The ferredoxin of Bacillaceae posed a mixed chemical problem: at the site addressed here, acidic side chains lay alongside nonpolar groups and cysteine-bearing loops. An antibody had to cover the nonpolar surface without leaving carboxylates buried and unpaired. All structures and binding effects described here were inferred by computation, not observed.

The target sequence was: MMPYFTWVDKETCIACGLCGAIAENVFDYDDEGLAYGKLDCNKGTSPIPTEDEEEFMEAYESCPTESIKKQSSPYR

The starting antibody Fv was: VH: QVQLKESGPGLVAPSQSLSITCTVSGFSLTISEVHWVRQPPGKGLEWLGVIWIRGRPHYNSALMSRVSISKDNSKSQVFLKMKSLQTDDTAMYYCARTGFDTGVIGGQSLYWGQGTSVTVSS VL: QAVVTQESALTTSPGETVTLTCRSSTGAITDRHFPNWVQEKPDHLFTGLIGGTSNRMPGVPARFSGSLIGDKAALTITGAQTEDEAIYFCALRYKSAWVFGGGTKLTVL

Predicted structure:
């Protein structure tokens, strides 16, 4: 099973706080309240741990601006 | 003006199914999640589930075998279905929208429908 | 499962300042729980007052304010009015769900 990689597009994020509420092990917020992937400083290069995948998927589905990006290979 | 209005059957016999329609206006279901909540007589509020903007539902784990939430964006309608009703499913049923306030960090605000009464009785 | 606790009843008088509180069994309430305050009036009419800790919703009178005080979320009514007699619920966000307190019955005599 291929792991997921993620990052947040801060240009479209509205700082609603939802993704960190749902998936606190994957997302955190910067000083402006914008979400970012905390595993890898928003680079999309670290695989999401298996134990966090369900909450990650829920956060991905919930994002009101679709600012959370997802793919099955590292971003570069 | 944000508005939500629930419409349901009022009275349901035990073991039957419930269908409630939440009709919304003043916002689009493509940018807002909608929750379902109920309040049994003399009791607290119970969260039933949510439907996300992309159409995926998430349910209260205690009820997930009996609850189904769906929507039709073009009709501005959200649907709650529950099966195998019993008398303790008697409650006021509400749909509620979480609004996300642009320019306010962490702006999550609940907008409520007027509620619809459902009585489960022989 | 988080248990959200509120005062069961409070009594105030017109013109007085009253504060309702909300406590969580999981620990301190923070902005990441997005505390909401909801007013219930007869017959089962729910109106959102406060979103995201302190953000007054559109059309809500300025006498209503929300805050965090220590480990609790708080709703303060500065200069209570007789029409403020109602049941007040706090709601906290835990993952995908809203979790509600038991409600505070506010009496304004």
């Amino acid at each position: 099973m291929m792991p997921y990689f993620t990052w947040v597009d801060k240009e479209t994020c509205i700082a609603c706080g939802l993704c960190g509420a749902i998936a606190e092990n994957v997302f955190d917020y910067d000083d402006e309240g914008l979400a970012y992937g905390k595993l890898d400083c928003n680079k999309g290069t670290s695989p999401i741990p298996t134990e966090d995948e369900e909450e990650f998927m829920e956060a991905y589905e919930s994002c009101p601006t679709e600012s959370i990006k997802k793919q099955s290979s590292p971003y570069r | 003006q944000v508005q939500l209005k629930e419409s349901g059957p009022g009275l349901v016999a035990p073991s039957q199914s419930l269908s409630i329609t939440c009709t919304v206006s003043g916002f689009s279901l493509t940018i807002s999640e909608v929750h379902w909540v109920r309040q049994p007589p003399g009791k607290g509020l119970e969260w039933l589930g949510v439907i996300w903007i992309r159409g995926r539902p998430h349910y209260n784990s205690a009820l997930m075998s009996r609850v189904s939430i769906s929507k039709d964006n073009s009709k501005s309608q959200v649907f709650l279905k529950m099966k195998s009703l019993q008398t303790d499913d008697t409650a006021m049923y509400y749909c509620a929208r979480t609004g996300f306030d642009t320019g306010v960090i962490g702006g999550q605000s609940l907008y409520w429908g007027q509620g619809t009464s459902v009585t489960v009785s022989s | 499962q988080a248990v959200v606790t509120q005062e069961s009843a409070l009594t105030t008088s017109p013109g007085e300042t009253v504060t309702l509180t909300c406590r969580s069994s999981t620990g301190a309430i923070t902005d990441r729980h997005f505390p909401n305050w909801v007013q219930e009036k007869p017959d089962h009419l729910f109106t959102g007052l406060i979103g995201g800790t302190s953000n007054r919703m559109p059309g809500v009178p300025a006498r209503f304010s929300g805050s965090l005080i220590g480990d609790k979320a708080a709703l303060t009514i500065t200069g209570a009015q007789t029409e403020d007699e109602a049941i007040y619920f706090c709601a906290l966000r835990y993952k995908s769900a809203w979790v509600f307190g038991g409600g505070t019955k506010l009496t304004v005599l």

Antibody residues carry the prefix HC (heavy chain) or LC (light chain), and unprefixed residues belong to the target. Numbering is sequential along each chain. Each mutant was built from and compared with the reference, the best design at that point.

## Mutant 1: HC Phe100Tyr

In CDR-H3, HC Phe100 lay against Ile14, Cys16, Leu18 and Pro64. Tyrosine was predicted to boost binding, and this mutant became the reference. The new ring kept all these neighbors except Leu18, which HC Trp52 picked up. Aromatic packing was preserved, but the contacts showed no specific role for the hydroxyl.

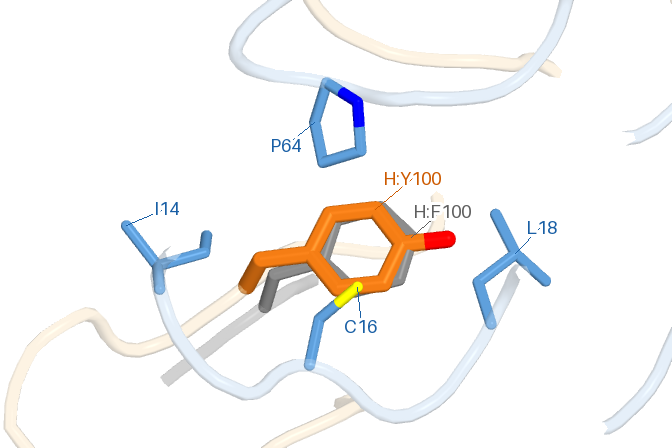
HC Phe100Tyr, with the old side chain gray, the new one orange, and target Ile14, Cys16, Leu18 and Pro64 blue. Here and below, any dashes link polar atoms that lie close in one sampled model; only those that persist from model to model count as bonds in the text.

## Mutant 2: HC Ile31Val and HC Ile53Trp

HC Ile53 in CDR-H2 rested on Pro64, which HC Ile31 in CDR-H1 only grazed. The mutant was predicted to bind far more weakly and was discarded. No reliable binding pose emerged. The bulky indole may have been hard to accommodate, although the substitutions were not separated.

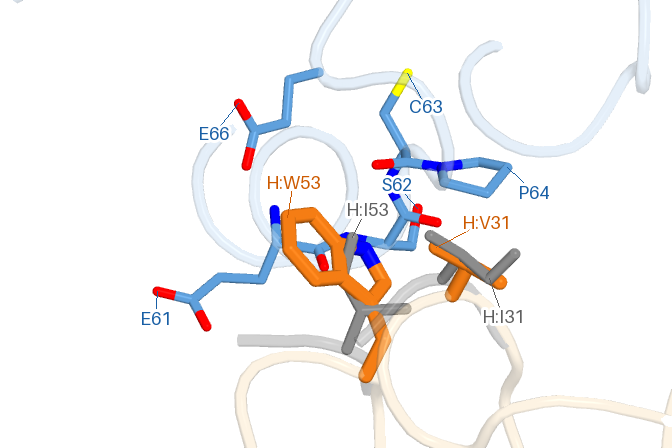
HC Ile53Trp and HC Ile31Val with target Glu61, Ser62, Cys63, Pro64 and Glu66.

## Mutant 3: HC Arg54Ile and HC Thr102Ile

HC Arg54 in CDR-H2 hydrogen-bonded to the backbone and side chain of Tyr60 and lay against Glu61 and Glu66. HC Thr102 in CDR-H3 touched Ile14. Predicted binding was greatly reduced, so the reference stood. The complex could not be modelled confidently, perhaps because isoleucine supplies neither arginine's hydrogen bonds nor its charge.

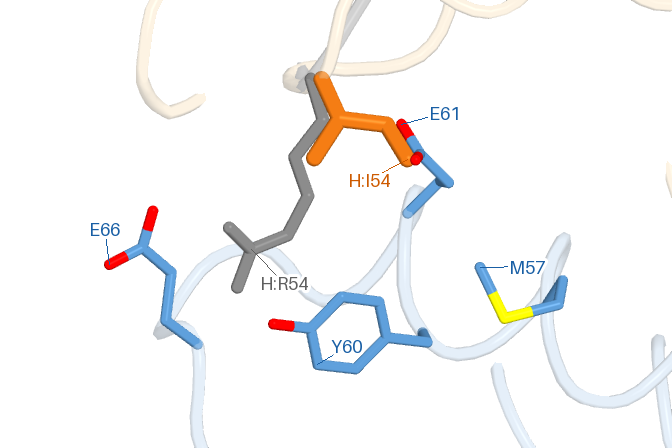
HC Arg54Ile, laid onto the reference pose, with target Met57, Tyr60, Glu61 and Glu66.

## Mutant 4: HC Tyr100Arg and HC Val104Leu

Within CDR-H3, HC Tyr100 covered Ile14, Cys16 and Pro64, while HC Val104 brushed Ile14 and Ala15. The pair was computed to be highly unfavorable and was dropped. Its contacts could not be assigned, but placing a charge on a nonpolar patch plausibly carried a desolvation cost.

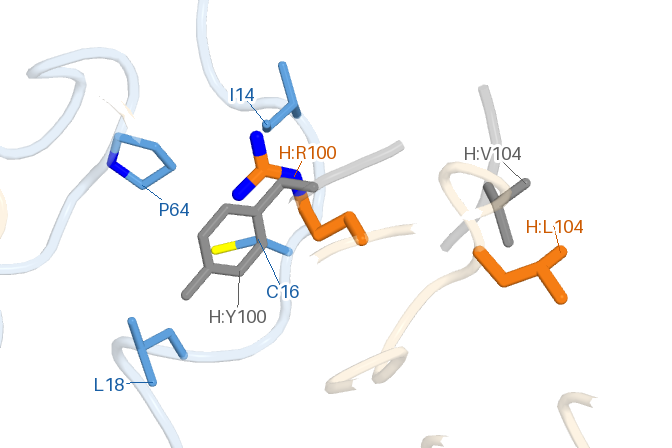
HC Tyr100Arg and HC Val104Leu with target Ile14, Cys16, Leu18 and Pro64.

## Mutant 5: HC Tyr100Arg and LC Ser96Val

The same ring was replaced, now together with LC Ser96 in CDR-L3, which hydrogen-bonded to Glu58. This combination was predicted to be severely damaging, leaving the reference in place. Again no dependable pose was found. The recurrence cast suspicion on HC Arg100, although valine also removed a hydrogen-bonding hydroxyl.

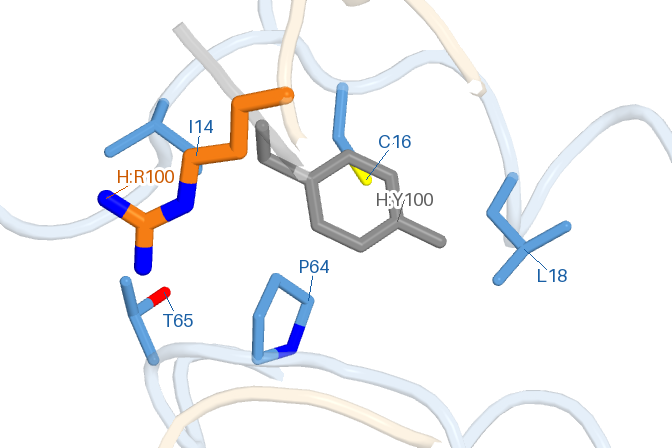
HC Tyr100Arg with target Ile14, Cys16, Leu18, Pro64 and Thr65.

## Mutant 6: HC Arg54Thr and HC Ile105Gln

HC Arg54 engaged Tyr60, Glu61 and Glu66, whereas HC Ile105 in CDR-H3 scarcely reached Ala15, Glu32 and Gly33. The substitutions were predicted to diminish binding sharply and were not kept. The binding geometry was uncertain. Threonine, though polar, was probably too short to stand in for arginine.

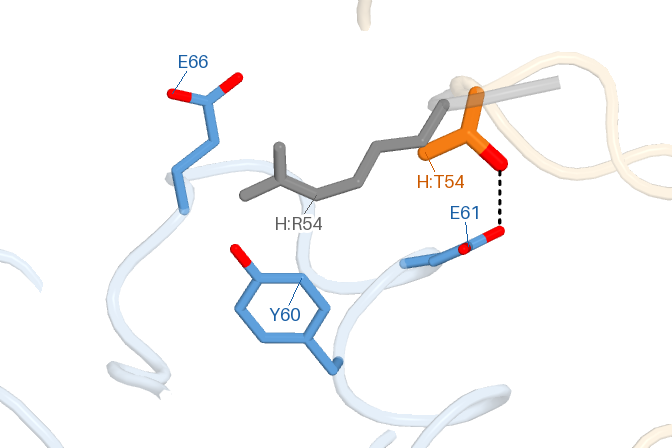
HC Arg54Thr with target Tyr60, Glu61 and Glu66.

## Mutant 7: HC Arg54Val and HC Gly107Met

Here the arginine bonded to Tyr60 was exchanged along with HC Gly107, a CDR-H3 residue skirting Ala15 and Cys16. Predicted binding was much reduced, and the reference remained. No convincing complex resulted. Isoleucine, threonine and valine had now fared alike at HC position 54, suggesting a need for a long, cationic hydrogen-bond donor, though each came with another substitution.

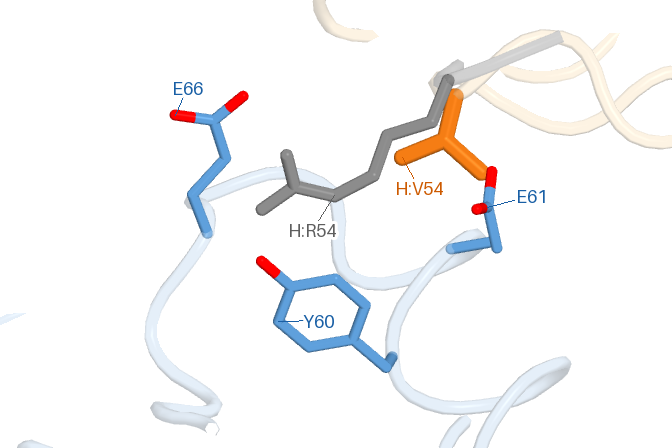
HC Arg54Val, laid onto the reference pose, with target Tyr60, Glu61 and Glu66.

## Mutant 8: HC Gly55Lys and HC Thr102Gly

HC Gly55 in CDR-H2 made marginal contact with Glu61, and HC Thr102 leaned on Ile14. The mutant was predicted to bind much more weakly and was set aside. Its pose was unresolved. Glycine permits unusual backbone angles, so either removing or introducing it could have disturbed a loop.

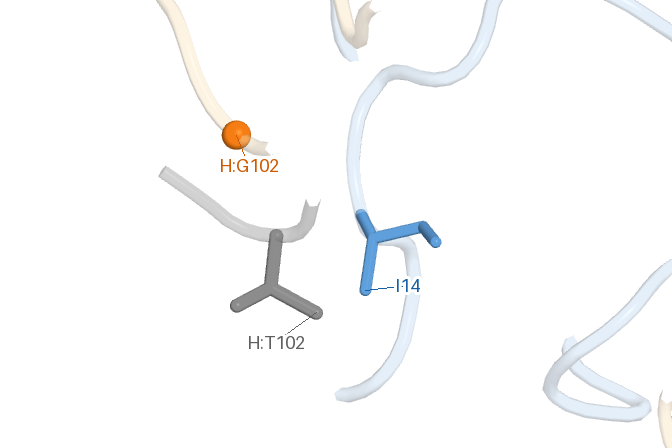
HC Thr102Gly, laid onto the reference pose, with target Ile14.

## Mutant 9: HC Arg56Lys and HC Ile105Phe

HC Arg56 in CDR-H2 lay against Glu61, while HC Ile105 only skimmed Ala15, Glu32 and Gly33. This mutant was predicted to bind more tightly and became the reference. The lysine retained Glu61 and formed a salt bridge with Glu58, and the phenyl ring spread across Ala15, Gly17, Tyr29 and Gly33. Glycines leave backbone exposed, which may suit a flat ring, but either substitution could have contributed.

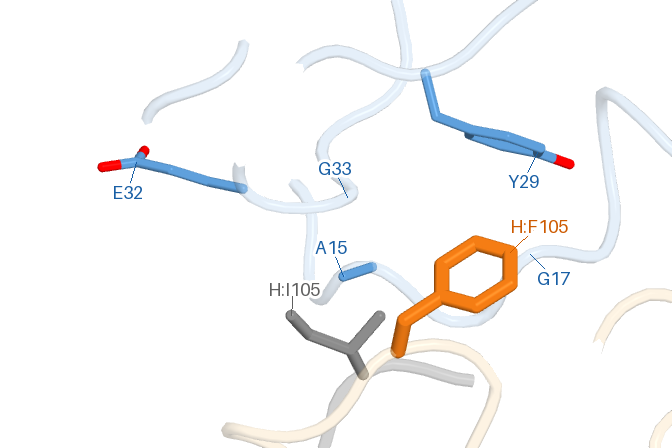
HC Ile105Phe with target Ala15, Gly17, Tyr29, Glu32 and Gly33.

## Mutant 10: HC Glu33Asp and LC Phe34Leu

HC Glu33 in CDR-H1 had no persistent target contact, and LC Phe34 in CDR-L1 covered Gly17. The pair was computed to be strongly unfavorable and was rejected. The aspartate likewise made no steady contact, while the leucine only grazed Cys16 and Gly17. This modest loss of packing did not readily explain so large an effect.

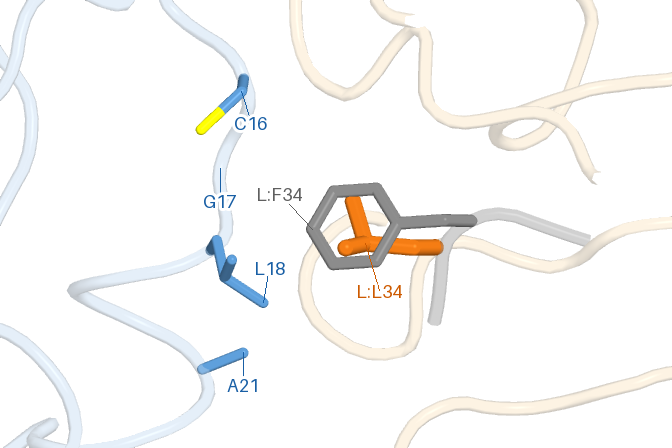
LC Phe34Leu with target Cys16, Gly17, Leu18 and Ala21.

## Mutant 11: HC Trp52Thr and HC Phe105Ile

HC Trp52 in CDR-H2 contacted Leu18, Ile22, Glu58, Glu61 and Ser62, hydrogen-bonding to Glu58. HC Phe105 covered Ala15, Gly17, Tyr29 and Gly33. Replacing both was predicted to be very damaging, so both rings stayed. The mutant had no trustworthy pose, presumably because the smaller side chains surrendered too much contact surface.

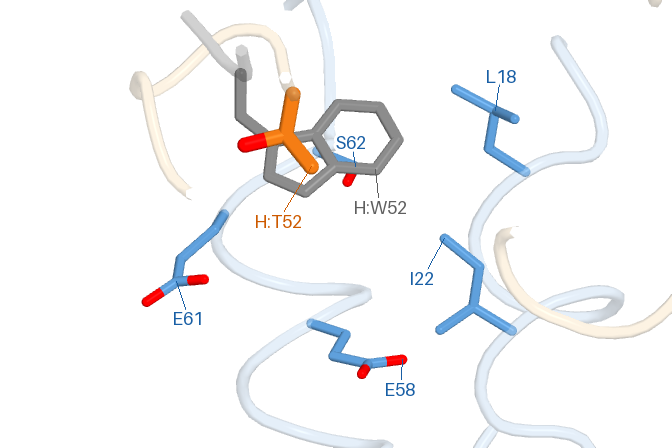
HC Trp52Thr with target Leu18, Ile22, Glu58, Glu61 and Ser62.

## Mutant 12: HC Phe105Ile and LC Met57Leu

The ring spanning Ala15, Gly17, Tyr29 and Gly33 was exchanged alongside LC Met57, a CDR-L2 residue without steady target contact. Predicted binding was reduced, and the reference was retained. The isoleucine kept only Gly33, and the leucine gained no stable partner. Lost ring packing was therefore the likelier cause.

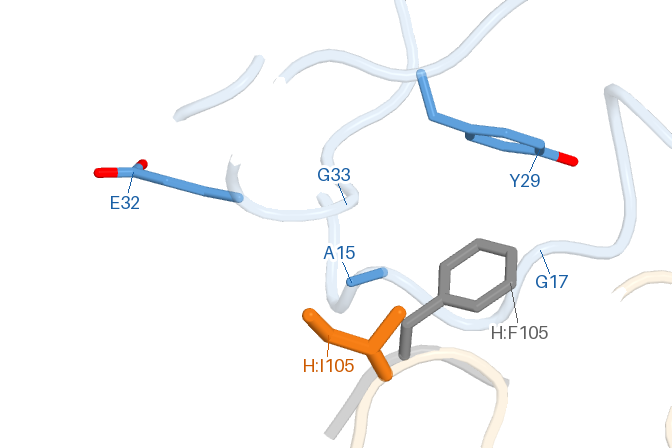
HC Phe105Ile with target Ala15, Gly17, Tyr29, Glu32 and Gly33.

## Mutant 13: LC Lys95Arg

LC Lys95 in CDR-L3 formed a salt bridge with Glu55 and also rested against Ile22. Arginine was predicted to diminish binding and was not adopted. It preserved the salt bridge but lost Ile22, suggesting that the fit of lysine's methylene chain mattered as well as its charge.

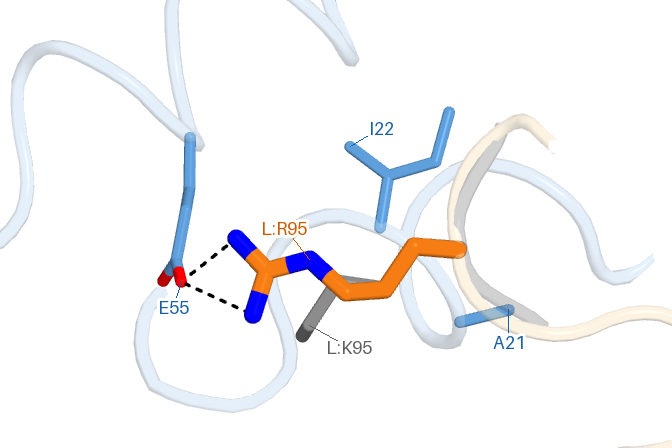
LC Lys95Arg with target Ala21, Ile22 and Glu55.

## Mutant 14: LC Phe34Leu and LC Arg93Leu

LC Phe34 lay over Gly17, and LC Arg93 in CDR-L3 touched Leu18. The pair was predicted to be advantageous and entered the reference. LC Leu34 held Gly17, while LC Leu93 met Ala21. LC Ser96 traded its Glu58 hydrogen bond for packing against Ile22 and Glu58, and HC Trp52 lost Ile22. Removing a charge from nonpolar surroundings may have helped. Since LC Leu34 also appeared in mutant 10, its own contribution remained unclear.

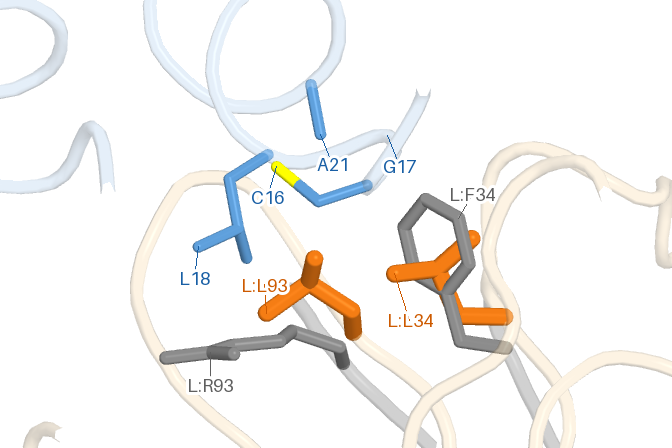
LC Phe34Leu and LC Arg93Leu with target Cys16, Gly17, Leu18 and Ala21.

## Mutant 15: HC Trp52Thr and HC Phe105Ile

In the new reference, HC Trp52 still bonded to Glu58 and touched Leu18, Glu61 and Ser62, while HC Phe105 covered Gly17, Tyr29 and Gly33. The mutant was predicted to bind far more weakly and was discarded. As with mutant 11, no reliable pose emerged, so the light-chain leucines apparently could not compensate for losing both rings.

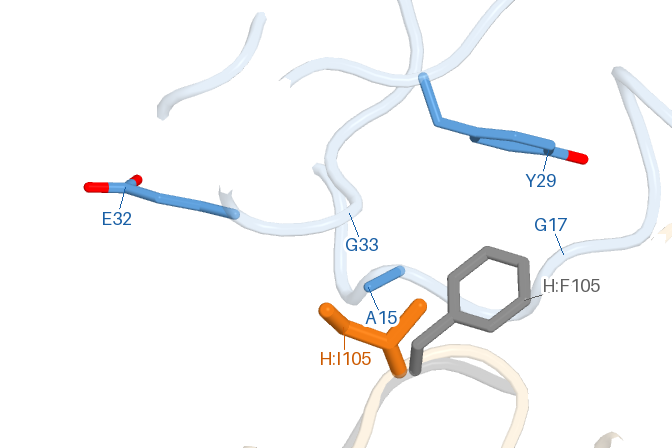
HC Phe105Ile with target Ala15, Gly17, Tyr29, Glu32 and Gly33.

## The resulting interface

The best design was mutant 14, predicted to bind far more tightly than the starting antibody. It carried HC Arg56Lys, HC Phe100Tyr, HC Ile105Phe, LC Phe34Leu and LC Arg93Leu, and its interface was modelled with confidence.

Its sequence was: VH: QVQLKESGPGLVAPSQSLSITCTVSGFSLTISEVHWVRQPPGKGLEWLGVIWIRGKPHYNSALMSRVSISKDNSKSQVFLKMKSLQTDDTAMYYCARTGYDTGVFGGQSLYWGQGTSVTVSS VL: QAVVTQESALTTSPGETVTLTCRSSTGAITDRHLPNWVQEKPDHLFTGLIGGTSNRMPGVPARFSGSLIGDKAALTITGAQTEDEAIYFCALLYKSAWVFGGGTKLTVL

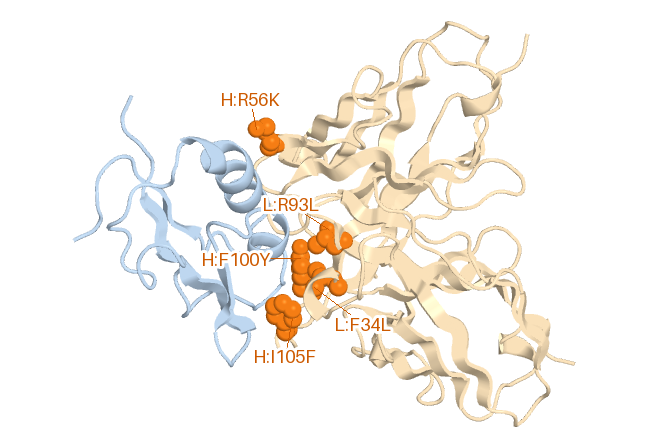
The final complex, with the target pale blue, the antibody pale orange, and side chains differing from the start as orange spheres.

The predictions favored aromatic side chains on the less polar surfaces: HC Trp52 between Leu18 and the Glu58 helix, HC Tyr100 over Ile14, Cys16 and Pro64, and HC Phe105 against Gly17, Tyr29 and Gly33. LC Leu34 and LC Leu93 were favored as a pair beside Gly17 and Ala21.

The acidic groups were met by long, basic side chains. In the final model, HC Arg54 paired with Glu66 and hydrogen-bonded to Tyr60, LC Lys95 bridged Glu24 and Glu55, and LC Arg32 paired with Asp28. HC Gly106 and HC Gln108 bonded to the backbone of Ala15 and Cys16, respectively, although they, like LC Arg32, were never varied.

Mostly on the evidence of paired substitutions, the predictions disfavored shrinking the rings at HC positions 52 and 105, placing arginine at HC position 100, shortening HC Arg54, enlarging HC Ile53, and adding or removing loop glycines. Even the conservative LC Lys95Arg was computed to be unfavorable, suggesting that a complementary charge served best when its side chain also fitted the neighboring nonpolar surface.